Mutating a minibinder against Portibacter futalosine hydrolase

Target, futalosine hydrolase from Portibacter: MRILIVSSSGEEINPTLEYMDENWEKISFSEYKKGNLTVFPLVTGYASIFMPYALAKFHGIEDIDYAIFAGLAAGTTRIVEIGQTVNVGRDILGDVGIEESDGTFKDLFKLKFHEPTRFPFFKGEIFNEDIINPLKLRVVKNISVNTIPGTFETIEEINKRYHAEIVTTNGAAFAYSCRMLDVKYLQLRTIYRYLEPTTIINREKEFAIRNLNKELMKLIEELNYLSRGIS

Starting binder: SSSSSSSSSRVRRLRRRVRRFRRRVESQEGLLIYVMKNYLENKDSDDDDDDDTFTKEDIEAALKEYKKFAKELKKYEKEYKKALKKSS

Folding the sequences together gives this model.
Amino acid sequence: MRILIVSSSGEEINPTLEYMDENWEKISFSEYKKGNLTVFPLVTGYASIFMPYALAKFHGIEDIDYAIFAGLAAGTTRIVEIGQTVNVGRDILGDVGIEESDGTFKDLFKLKFHEPTRFPFFKGEIFNEDIINPLKLRVVKNISVNTIPGTFETIEEINKRYHAEIVTTNGAAFAYSCRMLDVKYLQLRTIYRYLEPTTIINREKEFAIRNLNKELMKLIEELNYLSRGIS
Amino acid sequence: SSSSSSSSSRVRRLRRRVRRFRRRVESQEGLLIYVMKNYLENKDSDDDDDDDTFTKEDIEAALKEYKKFAKELKKYEKEYKKALKKSS
């Protein structure tokens, strides 16, 4: 089983990389082996436009059995908690469209720039039909935006528009890219802040990174176990 | 090398395309099943629907997408079988 671990930065997955450095056979900086698993880490950067290029360019992308995104997200409601890791089942393009002169936002589907039900979209959303949930994490809806809103008014507008549980920059780009490449994927996000006009606390970010990597290491071990039981 | 590898290269490209479209058909089947289950679980609940419920029209749309890719897969499977015959 060949697994691609994708993250926006090395910092966010470094605890998992250190664990594999000590406990897995390291073939190179970008390749680890244990049992029936081969794991490839890939750091893409934060901008959503980096994601499709990084994945499509990855040598051997056609042979990847699972692409796992591991990173952070902002929570939109208190239904998710700081340090909680969630599994993303649905991704939405949150800011692709036109703002009219009266302040009304029309997304690319309402503008008829793209069909709302045309692969990989279904009713304007990207569904993960290949989702597995061995860790029994909360399954959530993500909205992706190029600019995380920081004012009360812009936060309220986004919350009214899509009713998502989390906000990311590159989650929809990851889902889109995997669907267009026909690669099975999972997206793990740990909540490090709420979407509100507040200062980010470094302690909460560090806590979220620790929890993300605990869940990511558990997921990798579950996949290792399942790959040995399925011969 | 390039002349003998060009026939093998075509077979490998078609094999990858068939594998890729099999994955896509499986994913679209998963979506269809998900939409059907949602419809059946919520068909008698019609008031103040949130946007997360599906309709019979949504089933038809998901089925249309599934059939589209299933047809493309059959096309690529035929091309792959022909390429294997020529390479043997």

All structures and binding effects here are computed, and none is measured.

The first mutant is R16N+R24N+L31V+D58E. In the starting baseline, binder R16 touches target E62, R24 and D58 form salt bridges with target D182 and K123, and L31 rests against target F122, F127 and E129. The mutant's predicted affinity comes out far behind the baseline. No reliable pose emerges, so the lost arginine charges are only suspects.

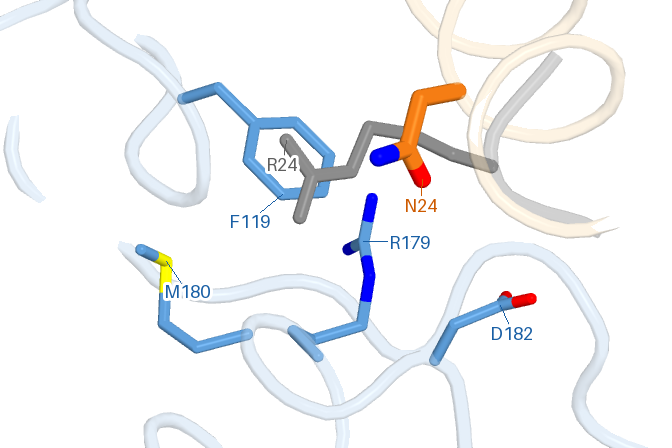
R24N near target F119 and D182, with the old side chain gray, the new one orange and target residues blue. These views use one predicted model apiece and draw its polar contacts as dashes; the text counts only contacts that most of the models share.

Next is Q28E+G30A+L31Q+Y34H, on the first helix. Binder Q28 hydrogen-bonds to target R179, G30 grazes target E129, and L31 and Y34 share target F127. Predicted affinity is flagged as sharply down. The binder cannot be placed with confidence; polar glutamine at 31 may suit the target's phenylalanines poorly.

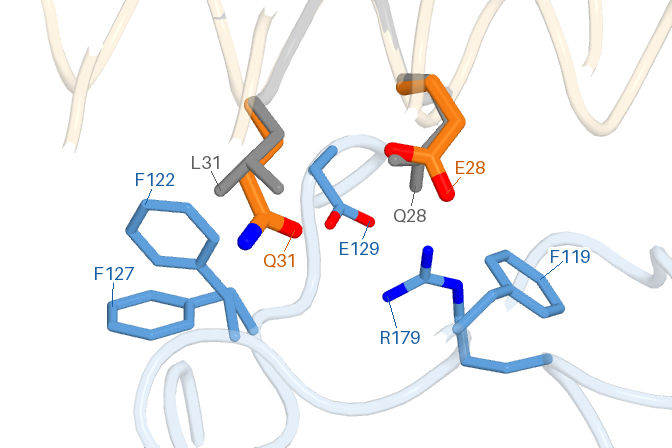
L31Q and Q28E, overlaid on the baseline pose, near target F119, F122, F127 and R179.

R19N+R20L+R23K+A62Y replaces three binder arginines that reach target E62, D63, M180 and D182, plus a second-helix alanine against target F122. The prediction suggests this may render the binder far less potent than the baseline. Its pose is uncertain. Less positive charge facing acidic residues, or crowding by tyrosine, could be responsible.

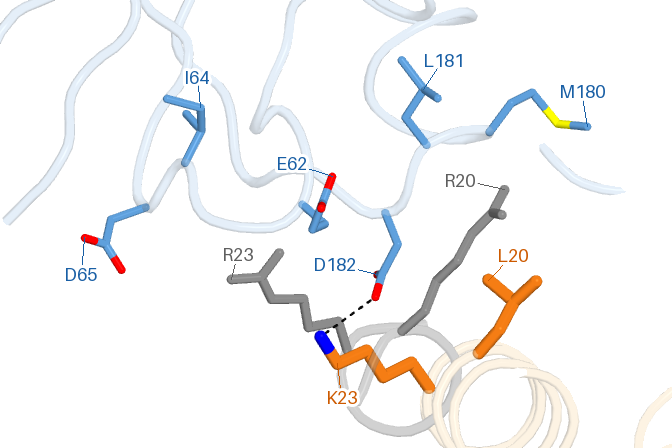
R23K and R20L near target E62, M180 and D182.

In S27M+G30A+E65Q, the binder's original S27 hydrogen-bonds to target D130, G30 skims target E129, and E65 bonds to the backbone of target F119. These mutations render the binder more potent in the prediction, and it becomes the baseline. M27 lies against target R179, D182, V183 and K184, A30 meets target I131, and Q65 bonds to the backbone of target F121. Binder E26 and K37 gain salt bridges to target K184 and D130. Added nonpolar packing plausibly helps, though no mutation is tested alone.

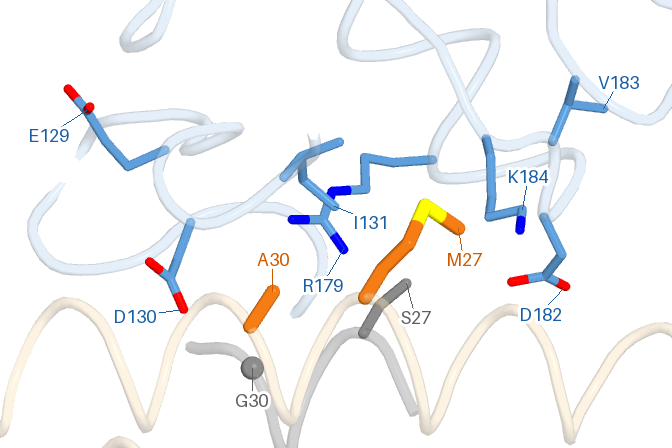
S27M and G30A near target D130, I131, V183 and K184.

R20K+R24W+E26W+T53I alters the binder arginines paired with target D182, the glutamate paired with target K184, and a loop threonine brushing target K123. Against the baseline, it is predicted to lose heavily on binding. K20 still touches target D182 and W24 hydrogen-bonds to it, while W26 moves to target D130. The original salt bridges at these positions vanish, which may outweigh a new one from binder R23.

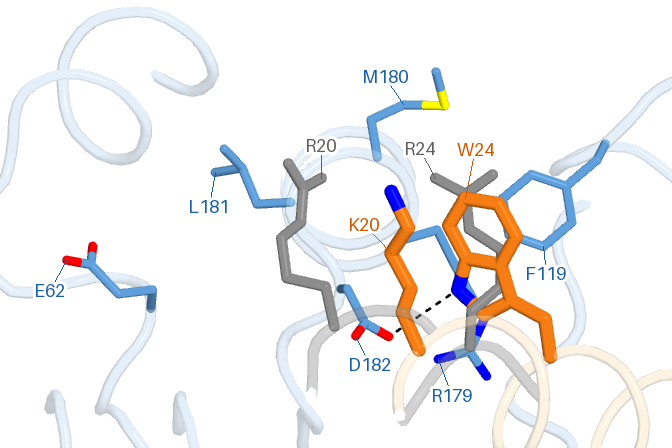
R24W and R20K near target F119, M180 and D182.

Before Q28F+Y34W+K37A+F54H, binder Q28 bonds to target R179, K37 pairs with target D130, and Y34 and loop residue F54 both touch target F127. Set against the baseline, computed affinity comes out far behind. The pose shifts: F28 keeps target F119 without the hydrogen bond, A37 loses contact, and W34 and H54 touch target F122 and K123 respectively. Weaker coverage of target F127 may contribute.

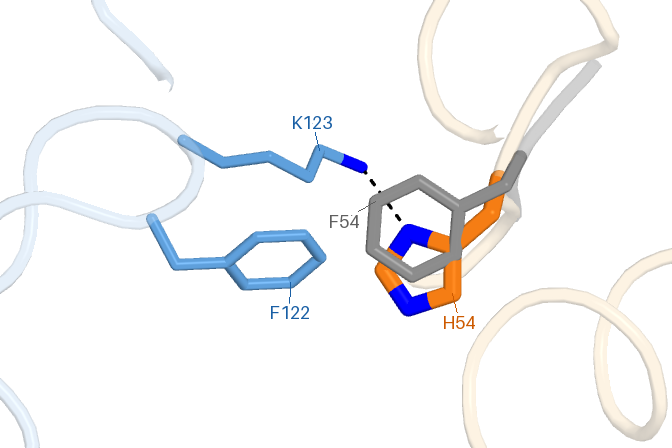
F54H near target F122 and K123, with the old binder overlaid on the new pose.

R16E+R20Y+D51L changes binder R20, which holds target M180 and D182, and two peripheral residues, R16 near target E62 and D51 near target R90, K141 and H163. The predicted affinity flag reads far down. L51 settles against target H163, but E16 has no lasting contact and Y20 only brushes target D182. Removing positive charge beside an acidic surface is a likely cost.

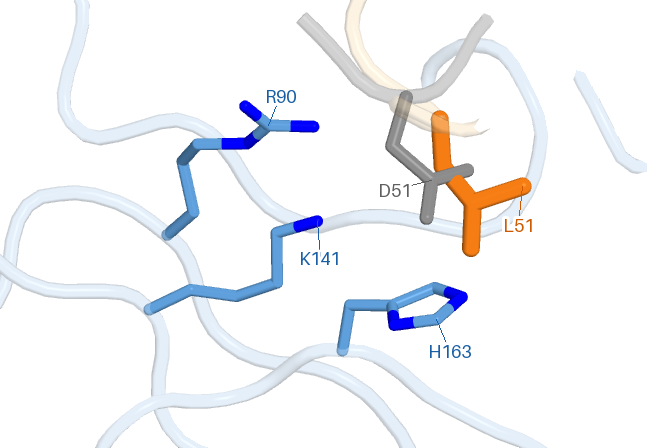
D51L near target R90, K141 and H163.

R24A+A30K+F54A acts where binder R24 meets target F119 and D182, A30 meets target I131, and F54 spans target F122, K123 and F127. As modelled, it may render the binder much less potent than the baseline. In a shifted pose, A24 loses contact, A54 retains only target F122, and K30 sits near the positive target R179. Lost packing and charge repulsion probably combine.

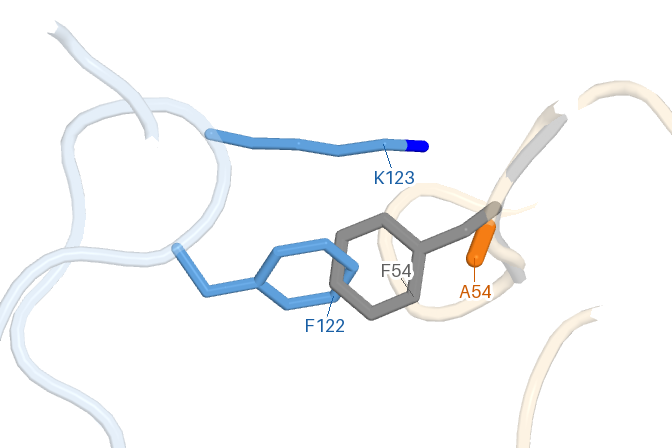
F54A near target F122 and K123, with the old binder overlaid on the new pose.

L31Y+Y34M+F54L+Q65Y swaps the binder residues covering target F122 and F127, along with the glutamine bonded to the backbone of target F121. It leaves the binder far less potent by prediction. No dependable pose is found; the new tyrosines may be too bulky, but there are no contacts to confirm it.

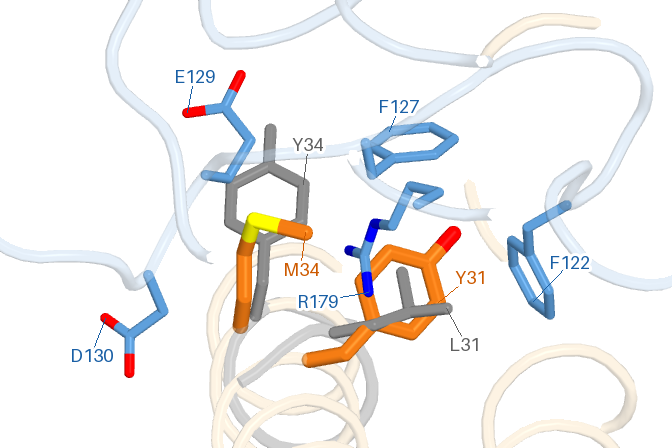
L31Y and Y34M, overlaid on the baseline pose, near target F122, F127 and E129.

For R23N+F54M+Y76D+L84K, binder R23 starts out bonded to the backbones of target E62 and D182, and F54 lies on target F122, K123 and F127. Binder Y76 and L84 make no stable target contact. Against the baseline, this mutant likely wins on predicted binding, and it is carried forward. N23 keeps the bond to target D182 and adds packing on target K184, while flexible, nonpolar M54 preserves the phenylalanine's contacts. D76 and K84 stay off the interface. Binder R19 engages target D63 more fully, though R20 releases target D182. A better-seated first helix is one possible explanation, but credit cannot be divided among the mutations.

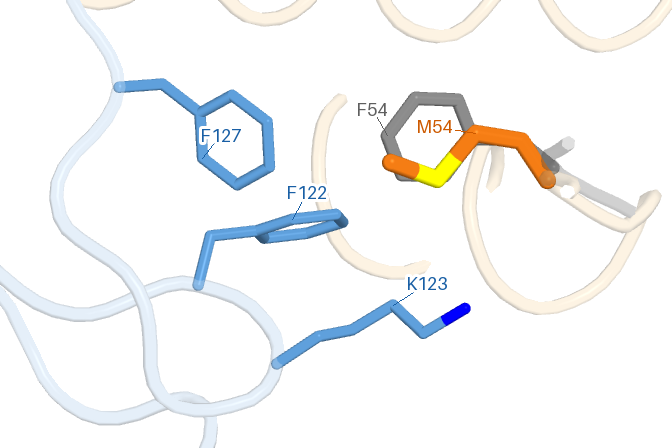
F54M near target F122, K123 and F127.

R16H+E26D+F69Y concerns binder R16 and E26, salt-bridged to target E62 and K184, and F69, which leans on target F119. Its predicted affinity comes out about even, so the baseline stays. Each new residue keeps its partner. H16 loses the salt bridge while D26 retains its own, and binder R20 regains target D182. These largely conserved contacts probably explain the tie.

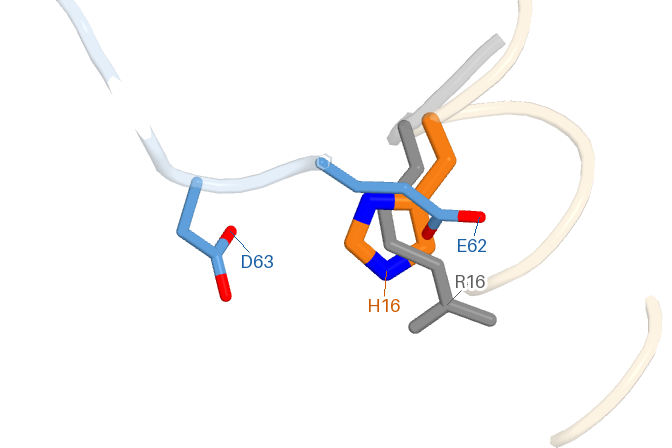
R16H near target E62 and D63.

N23Q+A30G+T53S+A61Y starts from binder N23 on target D182 and K184, A30 on target I131, T53 just reaching target K123, and A61 on target F122. Computed affinity is flagged as steeply down. Y61 adds target T117, but Q23 and S53 have no stable contact and G30 leaves target I131. The longer amide may miss the backbone bond, and glycine may loosen the helix.

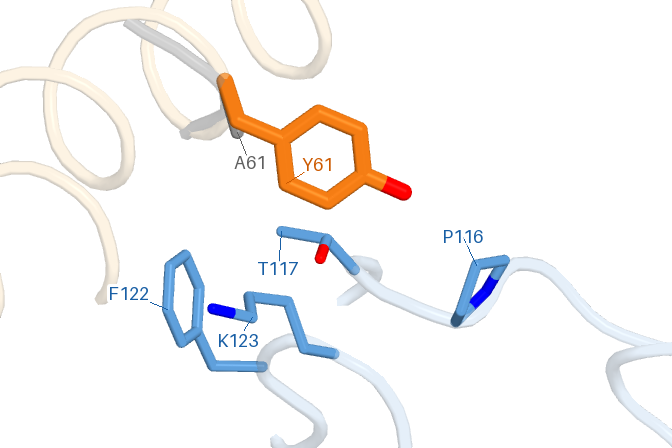
A61Y near target T117 and F122, with the old binder overlaid on the new pose.

R19K+R24Q+L31I+D58S involves the binder's salt bridges from R19 to target D63 and D65, R24 to target D182, and D58 to target K123, plus L31 on target F122 and F127. Relative to the baseline, it is expected to make the binder far less potent. The pose is unresolved, and neutralizing positions 24 and 58 is a plausible cause.

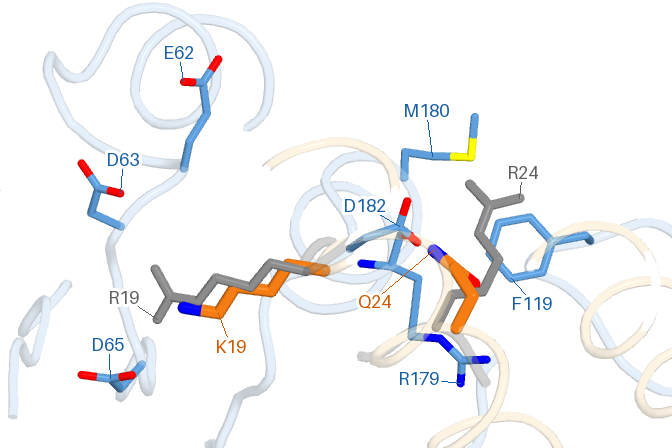
R24Q and R19K, overlaid on the baseline pose, near target D63, D65, F119 and D182.

In R20K+E26W+A61H, the outgoing binder R20 touches target E62 and bonds to the backbone of target L181, E26 pairs with target K184, and A61 touches target F122. The mutations render the modelled binder much less potent. H61 hydrogen-bonds to target T117, but K20 and W26 hold nothing steadily, and binder R19 loses its salt bridge to target D63. The new bond apparently cannot cover those losses.

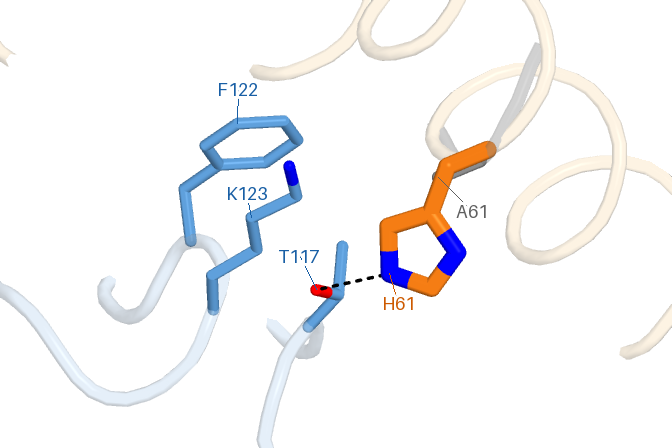
A61H near target T117 and F122, with the old binder overlaid on the new pose.

R19W+R24K+A30I+A61E replaces binder arginines paired with target D63, D65 and D182, and alanines against target I131 and F122. It likely loses to the baseline on predicted binding, by a wide margin. With no trustworthy pose, the cause stays open: lysine keeps the charge but lacks arginine's flat, hydrogen-bonding head, and the alanine sites may be short of room.

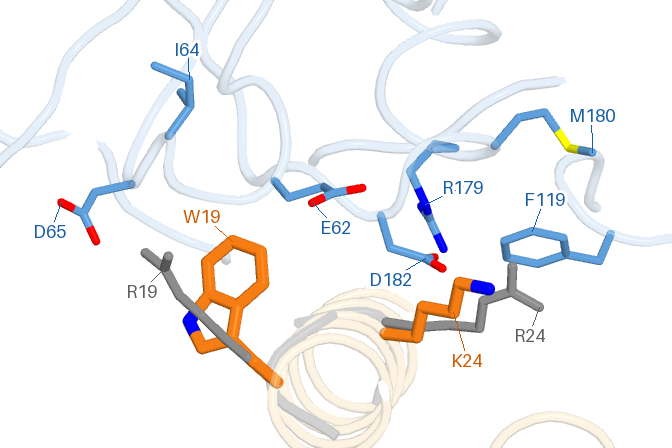
R24K and R19W, overlaid on the baseline pose, near target D65, F119 and D182.

Q28I+Y34V+T53M+Q65N changes binder Q28, on target F119 and R179, and Y34, on target F127 and E129; T53 and Q65 make only glancing contact. Predicted affinity comes out far behind the baseline. No pose is convincing. Isoleucine cannot supply the side-chain hydrogen bond, and the beta-branched residues may weaken the first helix.

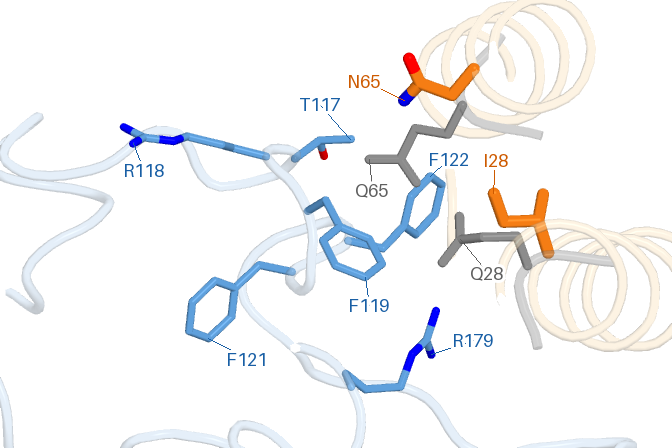
Q65N and Q28I, overlaid on the baseline pose, near target F119, F121 and R179.

The best design carries S27M+G30A+E65Q and R23N+F54M+Y76D+L84K. It is predicted to bind far better than the start, with a confidently modelled interface.

Final binder: SSSSSSSSSRVRRLRRRVRRFRNRVEMQEALLIYVMKNYLENKDSDDDDDDDTMTKEDIEAALKQYKKFAKELKKDEKEYKKAKKKSS

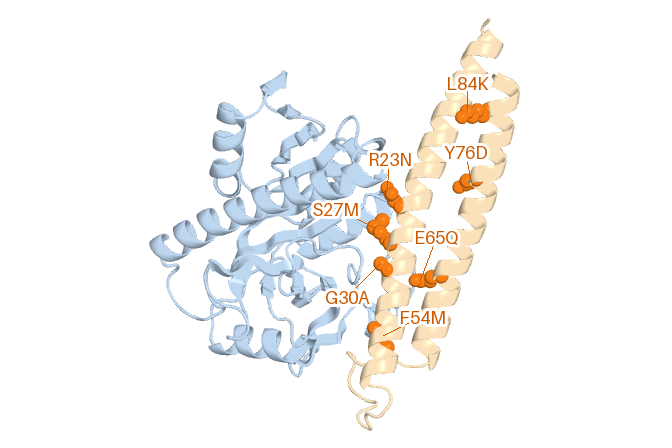
The final complex, with the target pale blue, the binder pale orange and side chains that differ from the start as orange spheres.

The predictions favor nonpolar cover over target F119, F122 and F127, supplied by binder L31, Y34, V35, M54 and F69, with small alanines at 61 and 62. Position 54 accepts methionine or phenylalanine. They also favor methionine at 27, reaching target R179 and D182 through Y185, and alanine at 30 against target I131.

Around that core, the favored binder offers arginines at 19, 20 and 24 to the acidic surface around target E62, D63, D65 and D182. Amides at 23 and 28 bond to the backbone of target D182 and to target R179. Acidic residues at 26, 52 and 58 meet target K184, R90 and K123, and K37 meets target D130. Histidine at 16, aspartate at 26 and tyrosine at 69 are tolerated together.

The predictions disfavor replacing binder R19, R20, R24, Q28, L31 or Y34, putting tryptophan at 26, and enlarging A30 or A61. Because every mutant combines several mutations, each of these preferences remains an inference.